User: The target is Protein polybromo-1, with this sequence: GSSSGAAGLSGLHRTYSQDCSFKNSMYHVGDYVYVEPAEANLQPHIVCIERLWEDSAGEKWLYGCWFYRPNETFHLATRKFLEKEVFKSDYYNKVPVSKILGKCVVMFVKEYFKLCPENFRDEDVFVCESRYSAKTKSFKKIKLWTMPISSVRFVPRDVPLPVVRVASVFANADGNS

The starting minibinder is: SDEEQAKKILKKLVEKGIISEEGAEKLLSLAKKLNLKNVVQFMRRHKEEMQRPEFVQEFLEMLKKNVEELEKLQ

Predicted complex (target, then binder):
């Protein structure tokens, strides 16, 4: 068992769980969350929860995979994107649960056009077709979706969404032309 | 304004010696030929990486390629 007499070991013991509660919200492994950005006025980070634990000081943590938005990636301006597309990254980190700003959903492309998550606004639903490596600045289509199963219920859409591809955010003119 | 934000970011990089004044002027010129707001957002999102000269050079090269490709489509 853990030693109670070891100086400087506070916070090293982790009690892992498949879910946790914080401020009237329940979070589960496999859920997607918005996380506080590094600066005010930036869009929040999008993170898939892969682990949840409480340390010996009682602080609750998550660990998981960051999903990048198109404007966070190196890409040619001629690249076309799905509306609401985000990219599974190779960046993993831990974050205090207290920095969660809310829940969102990232759906694998094969499911996104046919299924709708219950109790989510359209603005909080994203689609992922590819992974992005920040090291090599390259994209690779995902063949097998290996993310943890989400706690979110999905139902068939009344009308399947059309597949729409849009120009890069770097190429879009915001009324300057 | 997005241009003021871009100039502020680039001025700091020049003062730190990360990019030359000429490089900063070129970067801004290229960004303005693209969607300046989203280029600024990229720089802000990657603030830590922008402190590395090699990252800034890769970014400058990406902007050059993007402008070139878009001009080919005209």
């Amino acid at each position: 068992g853990s030693s109670s007499g070891a100086a400087g070991l506070s916070g090293l013991h982790r009690t892992y769980s498949q879910d946790c509660s914080f401020k009237n919200s329940m979070y589960h492994v496999g859920d997607y969350v918005y996380v506080e950005p590094a600066e005010a006025n930036l869009q929040p980070h999008i993170v898939c929860i892969e682990r949840l634990w409480e340390d010996s000081a009682g602080e609750k943590w998550l660990y998981g995979c960051w999903f990048y938005r198109p404007n966070e990636t190196f890409h040619l301006a001629t690249r076309k994107f799905l509306e609401k597309e985000v990219f599974k990254s190779d960046y993993y980190n831990k974050v205090p649960v207290s920095k969660i700003l809310g829940k969102c959903v990232v759906m694998f492309v094969k499911e996104y056009f046919k299924l709708c998550p219950e109790n989510f606004r359209d603005e909080d639903v994203f689609v992922c077709e590819s992974r992005y490596s920040a090291k090599t600045k390259s994209f690779k289509k995902i063949k097998l979706w290996t993310m943890p199963i989400s706690s979110v219920r999905f139902v068939p859409r009344d009308v399947p969404l059309p597949v729409v591809r849009v120009a890069s955010v770097f190429a879009n003119a915001d009324g300057n032309s | 304004s997005d241009e003021e934000q871009a100039k502020k970011i680039l001025k700091k990089l020049v003062e730190k010696g990360i990019i030359s004044e000429e490089g900063a002027e070129k970067l801004l010129s290229l960004a303005k030929k693209l969607n300046l707001k989203n280029v600024v957002q990229f720089m802000r999102r990657h603030k830590e990486e922008m402190q590395r000269p090699e990252f800034v050079q890769e970014f400058l090269e990406m902007l050059k390629k993007n402008v070139e490709e878009l001009e080919k489509l005209q």

Reply: Every structure and outcome here comes from a prediction, not from a laboratory measurement.

User: What does F55L do in the binder's fourth helix?

Reply: Predicted affinity decreases sharply. The binder's F55 rests against the target's F74, and with leucine the complex cannot be placed reliably. That suggests the aromatic pairing matters, though the uncertain structure cannot show how. F55 stays.

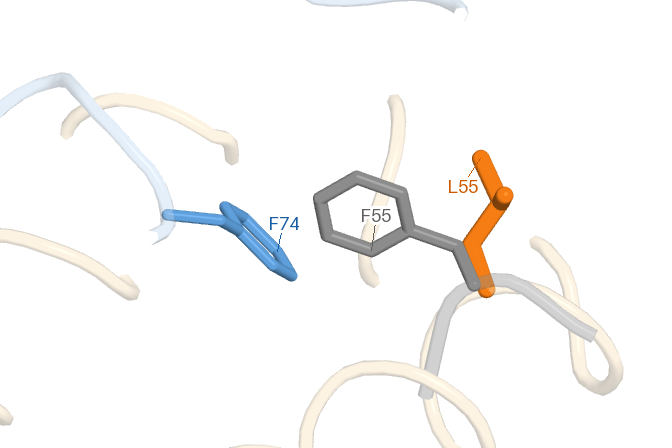
The binder's F55L swap beside target F74, with the old side chain gray, the new one orange and target residues blue. Only one of the repeated predictions is pictured each time, with dashes for its possible hydrogen bonds; the description keeps to bonds found in a majority of the models.

User: What about R44M, in the third helix?

Reply: This variant is predicted to bind better. Arginine forms a salt bridge with target E39, hydrogen-bonds to the A40 backbone and touches L42. Methionine gives up the polar links and lies against N41 and L42, while the binder's Q41 gains a hydrogen bond to the target's N41 backbone. A slimmer side chain may suit this loop better. The variant becomes the best design so far.

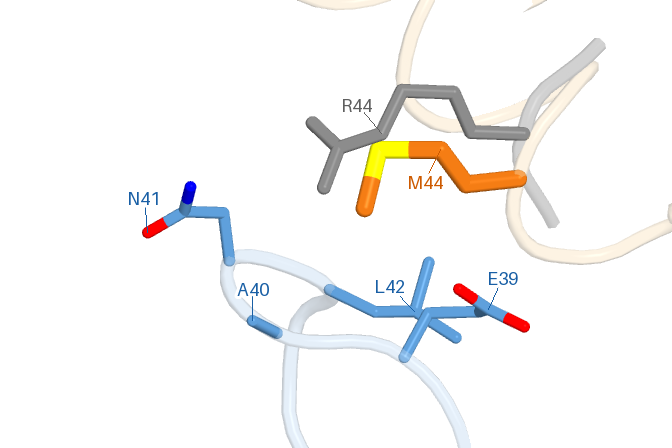
R44M with target E39, A40, N41 and L42.

User: And R45A together with K47P?

Reply: The pair is expected to reduce affinity greatly. A45 still touches target E72 but loses arginine's salt bridge to it and the contacts with L42 and H45. P47 loses lysine's salt bridge to E39, and proline may also strain the helix. Either swap could be responsible, and neither is kept.

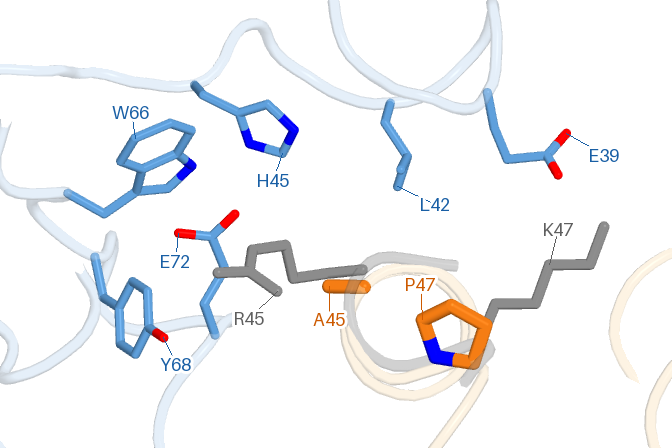
R45A and K47P near target E39, L42, H45 and E72.

User: How does N35V fare, in the loop before the third helix?

Reply: Predicted affinity increases. Valine preserves the backbone-to-backbone hydrogen bond with target F170 and the contacts with F170 and N172, and also reaches A173. That added nonpolar contact may help, although the binder's L70 loses touch with A77 and A171. V35 joins M44 in the best design so far.

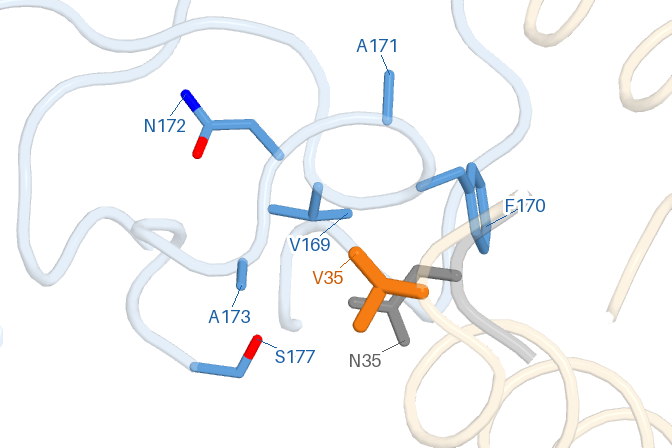
N35V beside target F170, N172 and A173.

User: What happens with H46N, in the third helix?

Reply: The variant is predicted to bind much worse. Histidine and asparagine both hydrogen-bond to the target's E72 backbone, so the contacts do not explain the drop. H46 is retained.

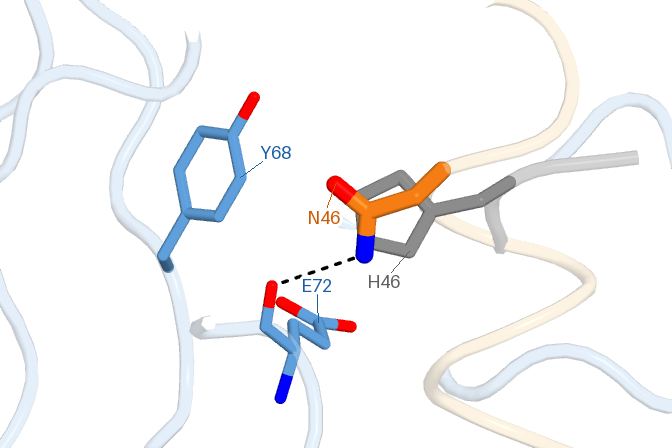
H46N near target Y68 and E72.

User: What if loop swap L34V is combined with Q41E and K47D?

Reply: Predicted affinity falls steeply. V34 only grazes target F170, whereas leucine meets both F170 and A171. E41 loses glutamine's hydrogen bonds to the target's N41 and Q43 backbones. D47 loses the salt bridge to E39, which may repel it. The binder's V35 also loses its backbone bond to F170. No single swap can be blamed, and all are dropped.

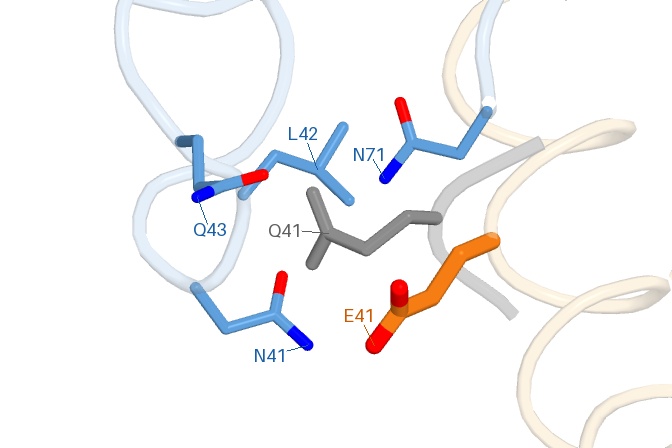
Q41E with target N41, L42, Q43 and N71.

User: What does M44K do?

Reply: Predicted affinity is essentially unchanged. Lysine trades methionine's contacts with target N41 and L42 for a hydrogen bond to the A40 backbone. The two seem comparable, so this position apparently need not be nonpolar. M44 stays.

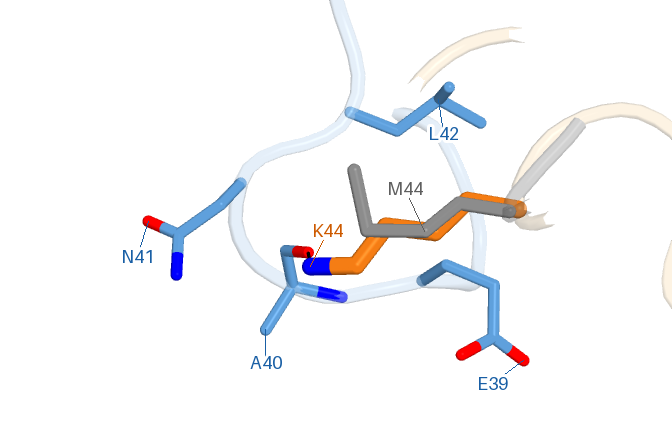
M44K beside target A40, N41 and L42.

User: And Q41M on its own?

Reply: It is expected to reduce affinity substantially. Methionine still touches target L42 and Q43, but cannot make glutamine's hydrogen bonds to the N41 and Q43 backbones. The amide probably matters as a hydrogen-bond donor, which glutamate also fails to supply. Q41 remains.

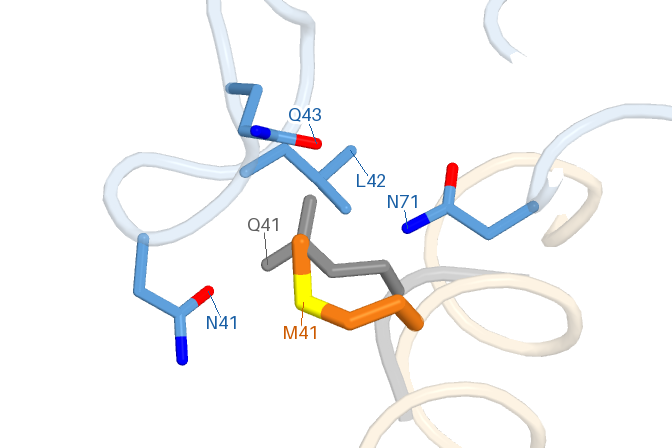
Q41M with target N41, L42 and Q43.

User: How about V35N, M44K and R45Y together?

Reply: This combination is predicted to bind better. The restored N35 hydrogen-bonds to the target's N172 backbone and gives up A173, while K44 again swaps N41 and L42 for the A40 backbone. Y45 loses arginine's salt bridge and L42 contact, but sits against H45, Y68 and E72, a partly aromatic patch that may suit a ring. The binder's L70 also regains A77 and A171. The credit cannot be divided, and all three swaps enter the best design so far.

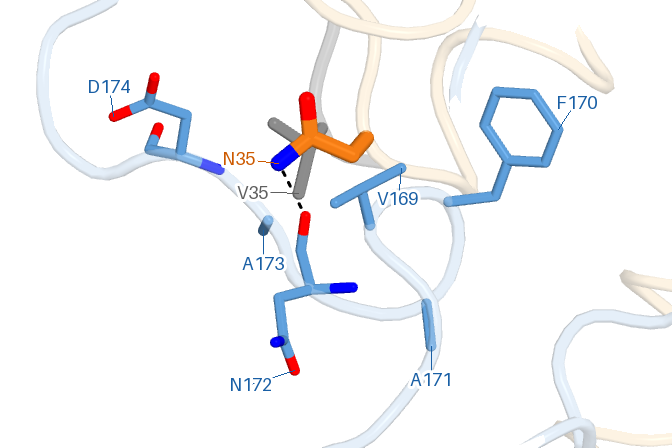
V35N beside target F170, N172 and A173.

User: What about Q5N in the first helix, with F55M and E58L in the fourth?

Reply: A large decrease in affinity is predicted. N5 loses only a faint contact with target N41. M55 no longer holds F74, and L58 still touches F74 but loses glutamate's salt bridge to K137. This fits a need for the ring at 55 without isolating it. None is kept.

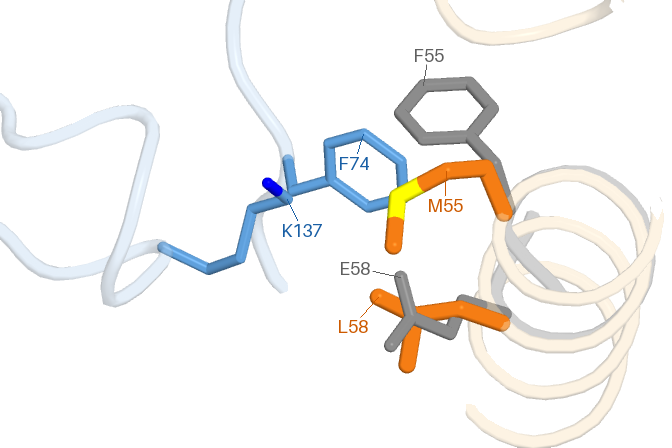
E58L and F55M with target F74 and K137.

User: And L34F, K44R and L73I?

Reply: The variant is predicted to bind far worse. F34 meets target F170 more fully than leucine does, and R44 exchanges the A40 hydrogen bond for an E39 salt bridge and contacts with N41 and L42. Near the binder's end, I73 just brushes T78, as leucine does. L70 loses A171, but the contacts give no clear cause, and the swaps are discarded.

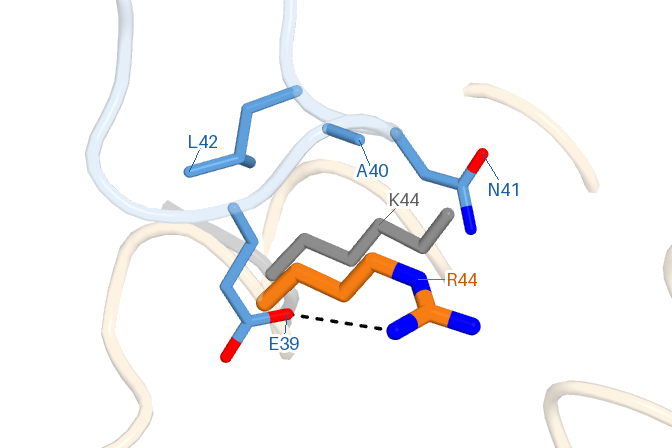
K44R with target E39, A40, N41 and L42.

User: What does E69S do in the fourth helix?

Reply: Predicted affinity decreases. Glutamate only skims target T78, and serine skims A77 and T78, which explains little. Serine's weaker tendency to form helices might contribute. E69 stays.

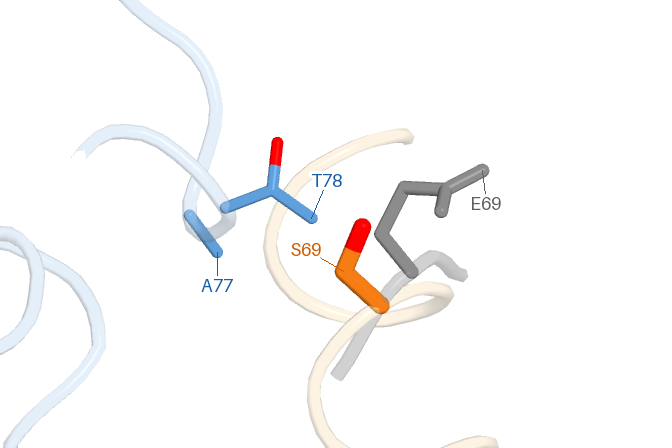
E69S near target A77 and T78.

User: How does N38Q fare, in the third helix?

Reply: It is predicted to bind about as well. The longer amide keeps the hydrogen bond to target N71 and the contacts with V169 and F170. It loses the bond to the V169 backbone, but the binder's N35 picks one up, perhaps compensating. N38 is retained.

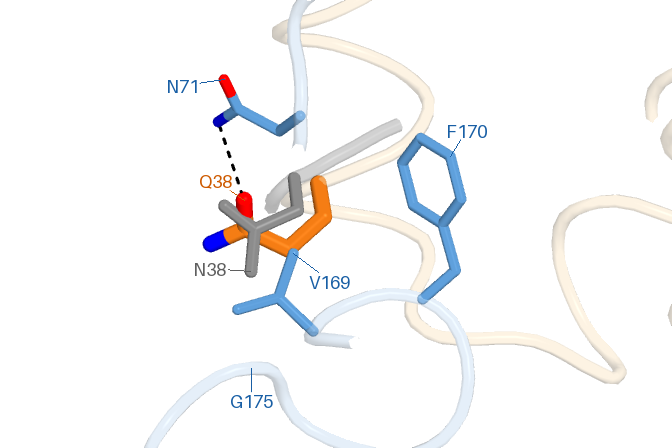
N38Q with target N71, V169 and F170.

User: What about F42G with K47L, both in that helix?

Reply: Little change in affinity is expected. F42 lies among target N71, E72, T73, F74 and F170, whereas glycine hardly reaches N71. L47 touches E39 without lysine's salt bridge. The binder's H46 gains contact with E72 and F74, which may partly offset these losses. Neither swap is adopted.

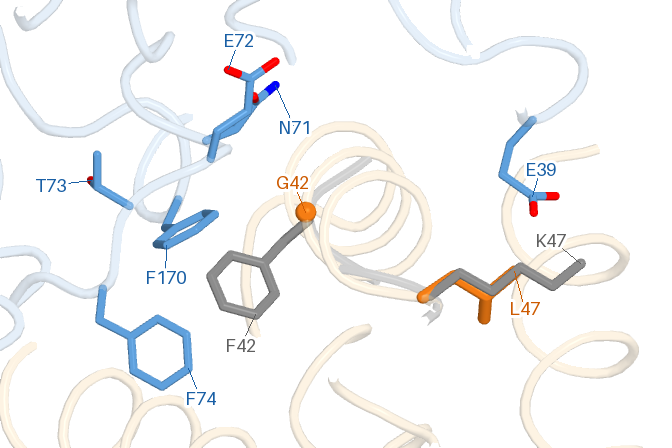
F42G and K47L near target E39, N71, F74 and F170.

User: And F42V alone?

Reply: Predicted affinity drops markedly. Valine keeps target E72, T73 and F74 but loses N71 and F170, and the binder's N35 and N38 lose their bonds to the F170 and V169 backbones. Since glycine is tolerated alongside K47L, lost bulk cannot be the whole explanation. Valine's branched shape may shift how the helix sits. F42 stays.

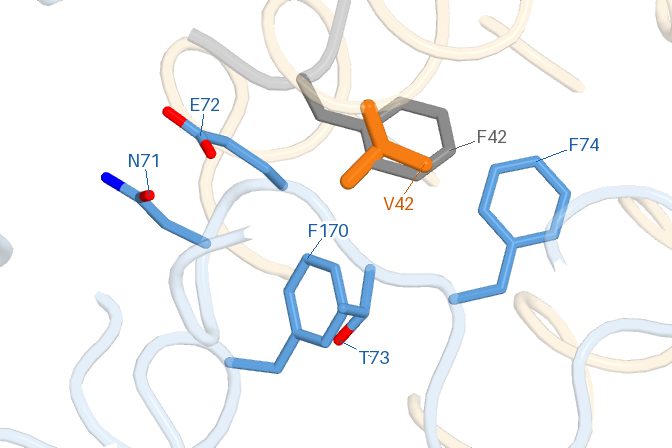
F42V among target N71, E72, T73, F74 and F170.

User: What happens when H46N is paired with N66S, in the fourth helix?

Reply: Together they are expected to enhance affinity. N46 keeps histidine's bond to the target's E72 backbone. S66 keeps asparagine's contact and backbone bond with A77 but lets go of H75 and L76. Elsewhere, the binder's Q41 bonds to N71 instead of Q43, and K44 meets E39 and L42. The smaller serine may let the binder settle differently, but it is never tried alone, and H46N by itself is unfavorable in an earlier design. Both swaps are kept.

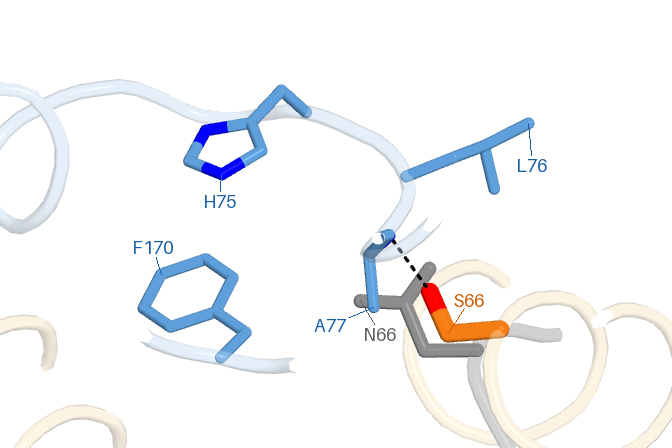
N66S beside target H75, L76 and A77.

User: Which design is best overall?

Reply: That last variant, which carries R44K, R45Y, H46N and N66S relative to the start. It is predicted to bind far better than the starting design, with a confidently modelled interface.

Its sequence is: SDEEQAKKILKKLVEKGIISEEGAEKLLSLAKKLNLKNVVQFMKYNKEEMQRPEFVQEFLEMLKKSVEELEKLQ

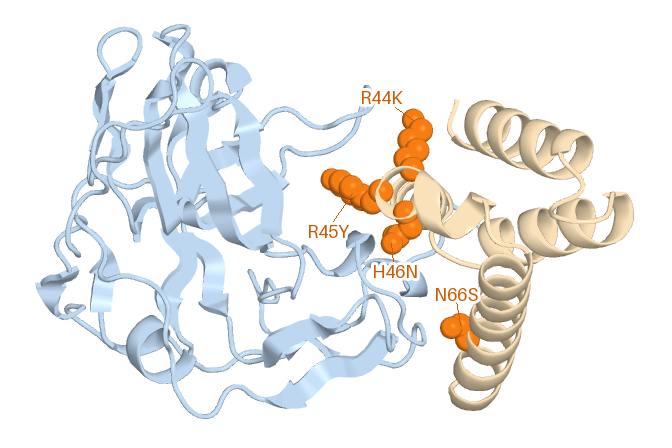
The whole final complex, with the target pale blue, the binder pale orange and side chains that differ from the start as orange spheres.

User: What does this target want from a binder?

Reply: The predictions favor aromatic and nonpolar side chains around the target's F74, supplied by the binder's F42, F55, F59 and M62, with E58 pairing with K137 alongside. F59 and M62 are never varied, so their role rests on contacts alone.

Around that core, they favor hydrogen bonding: an amide at binder position 41, either amide at 38 for target N71, and a backbone bond from 35 to F170, which asparagine and valine can both make. Methionine or lysine suits 44, beside the target's E39 to L42 loop. Y45 against the target's H45 and E72, and N46 paired with S66, are supported only in combination.

The predictions argue against leucine at 55, methionine at 41, valine at 42, serine at 69 and H46N alone. Proline or aspartate at 47, facing target E39, also looks risky, though each appears only with other swaps.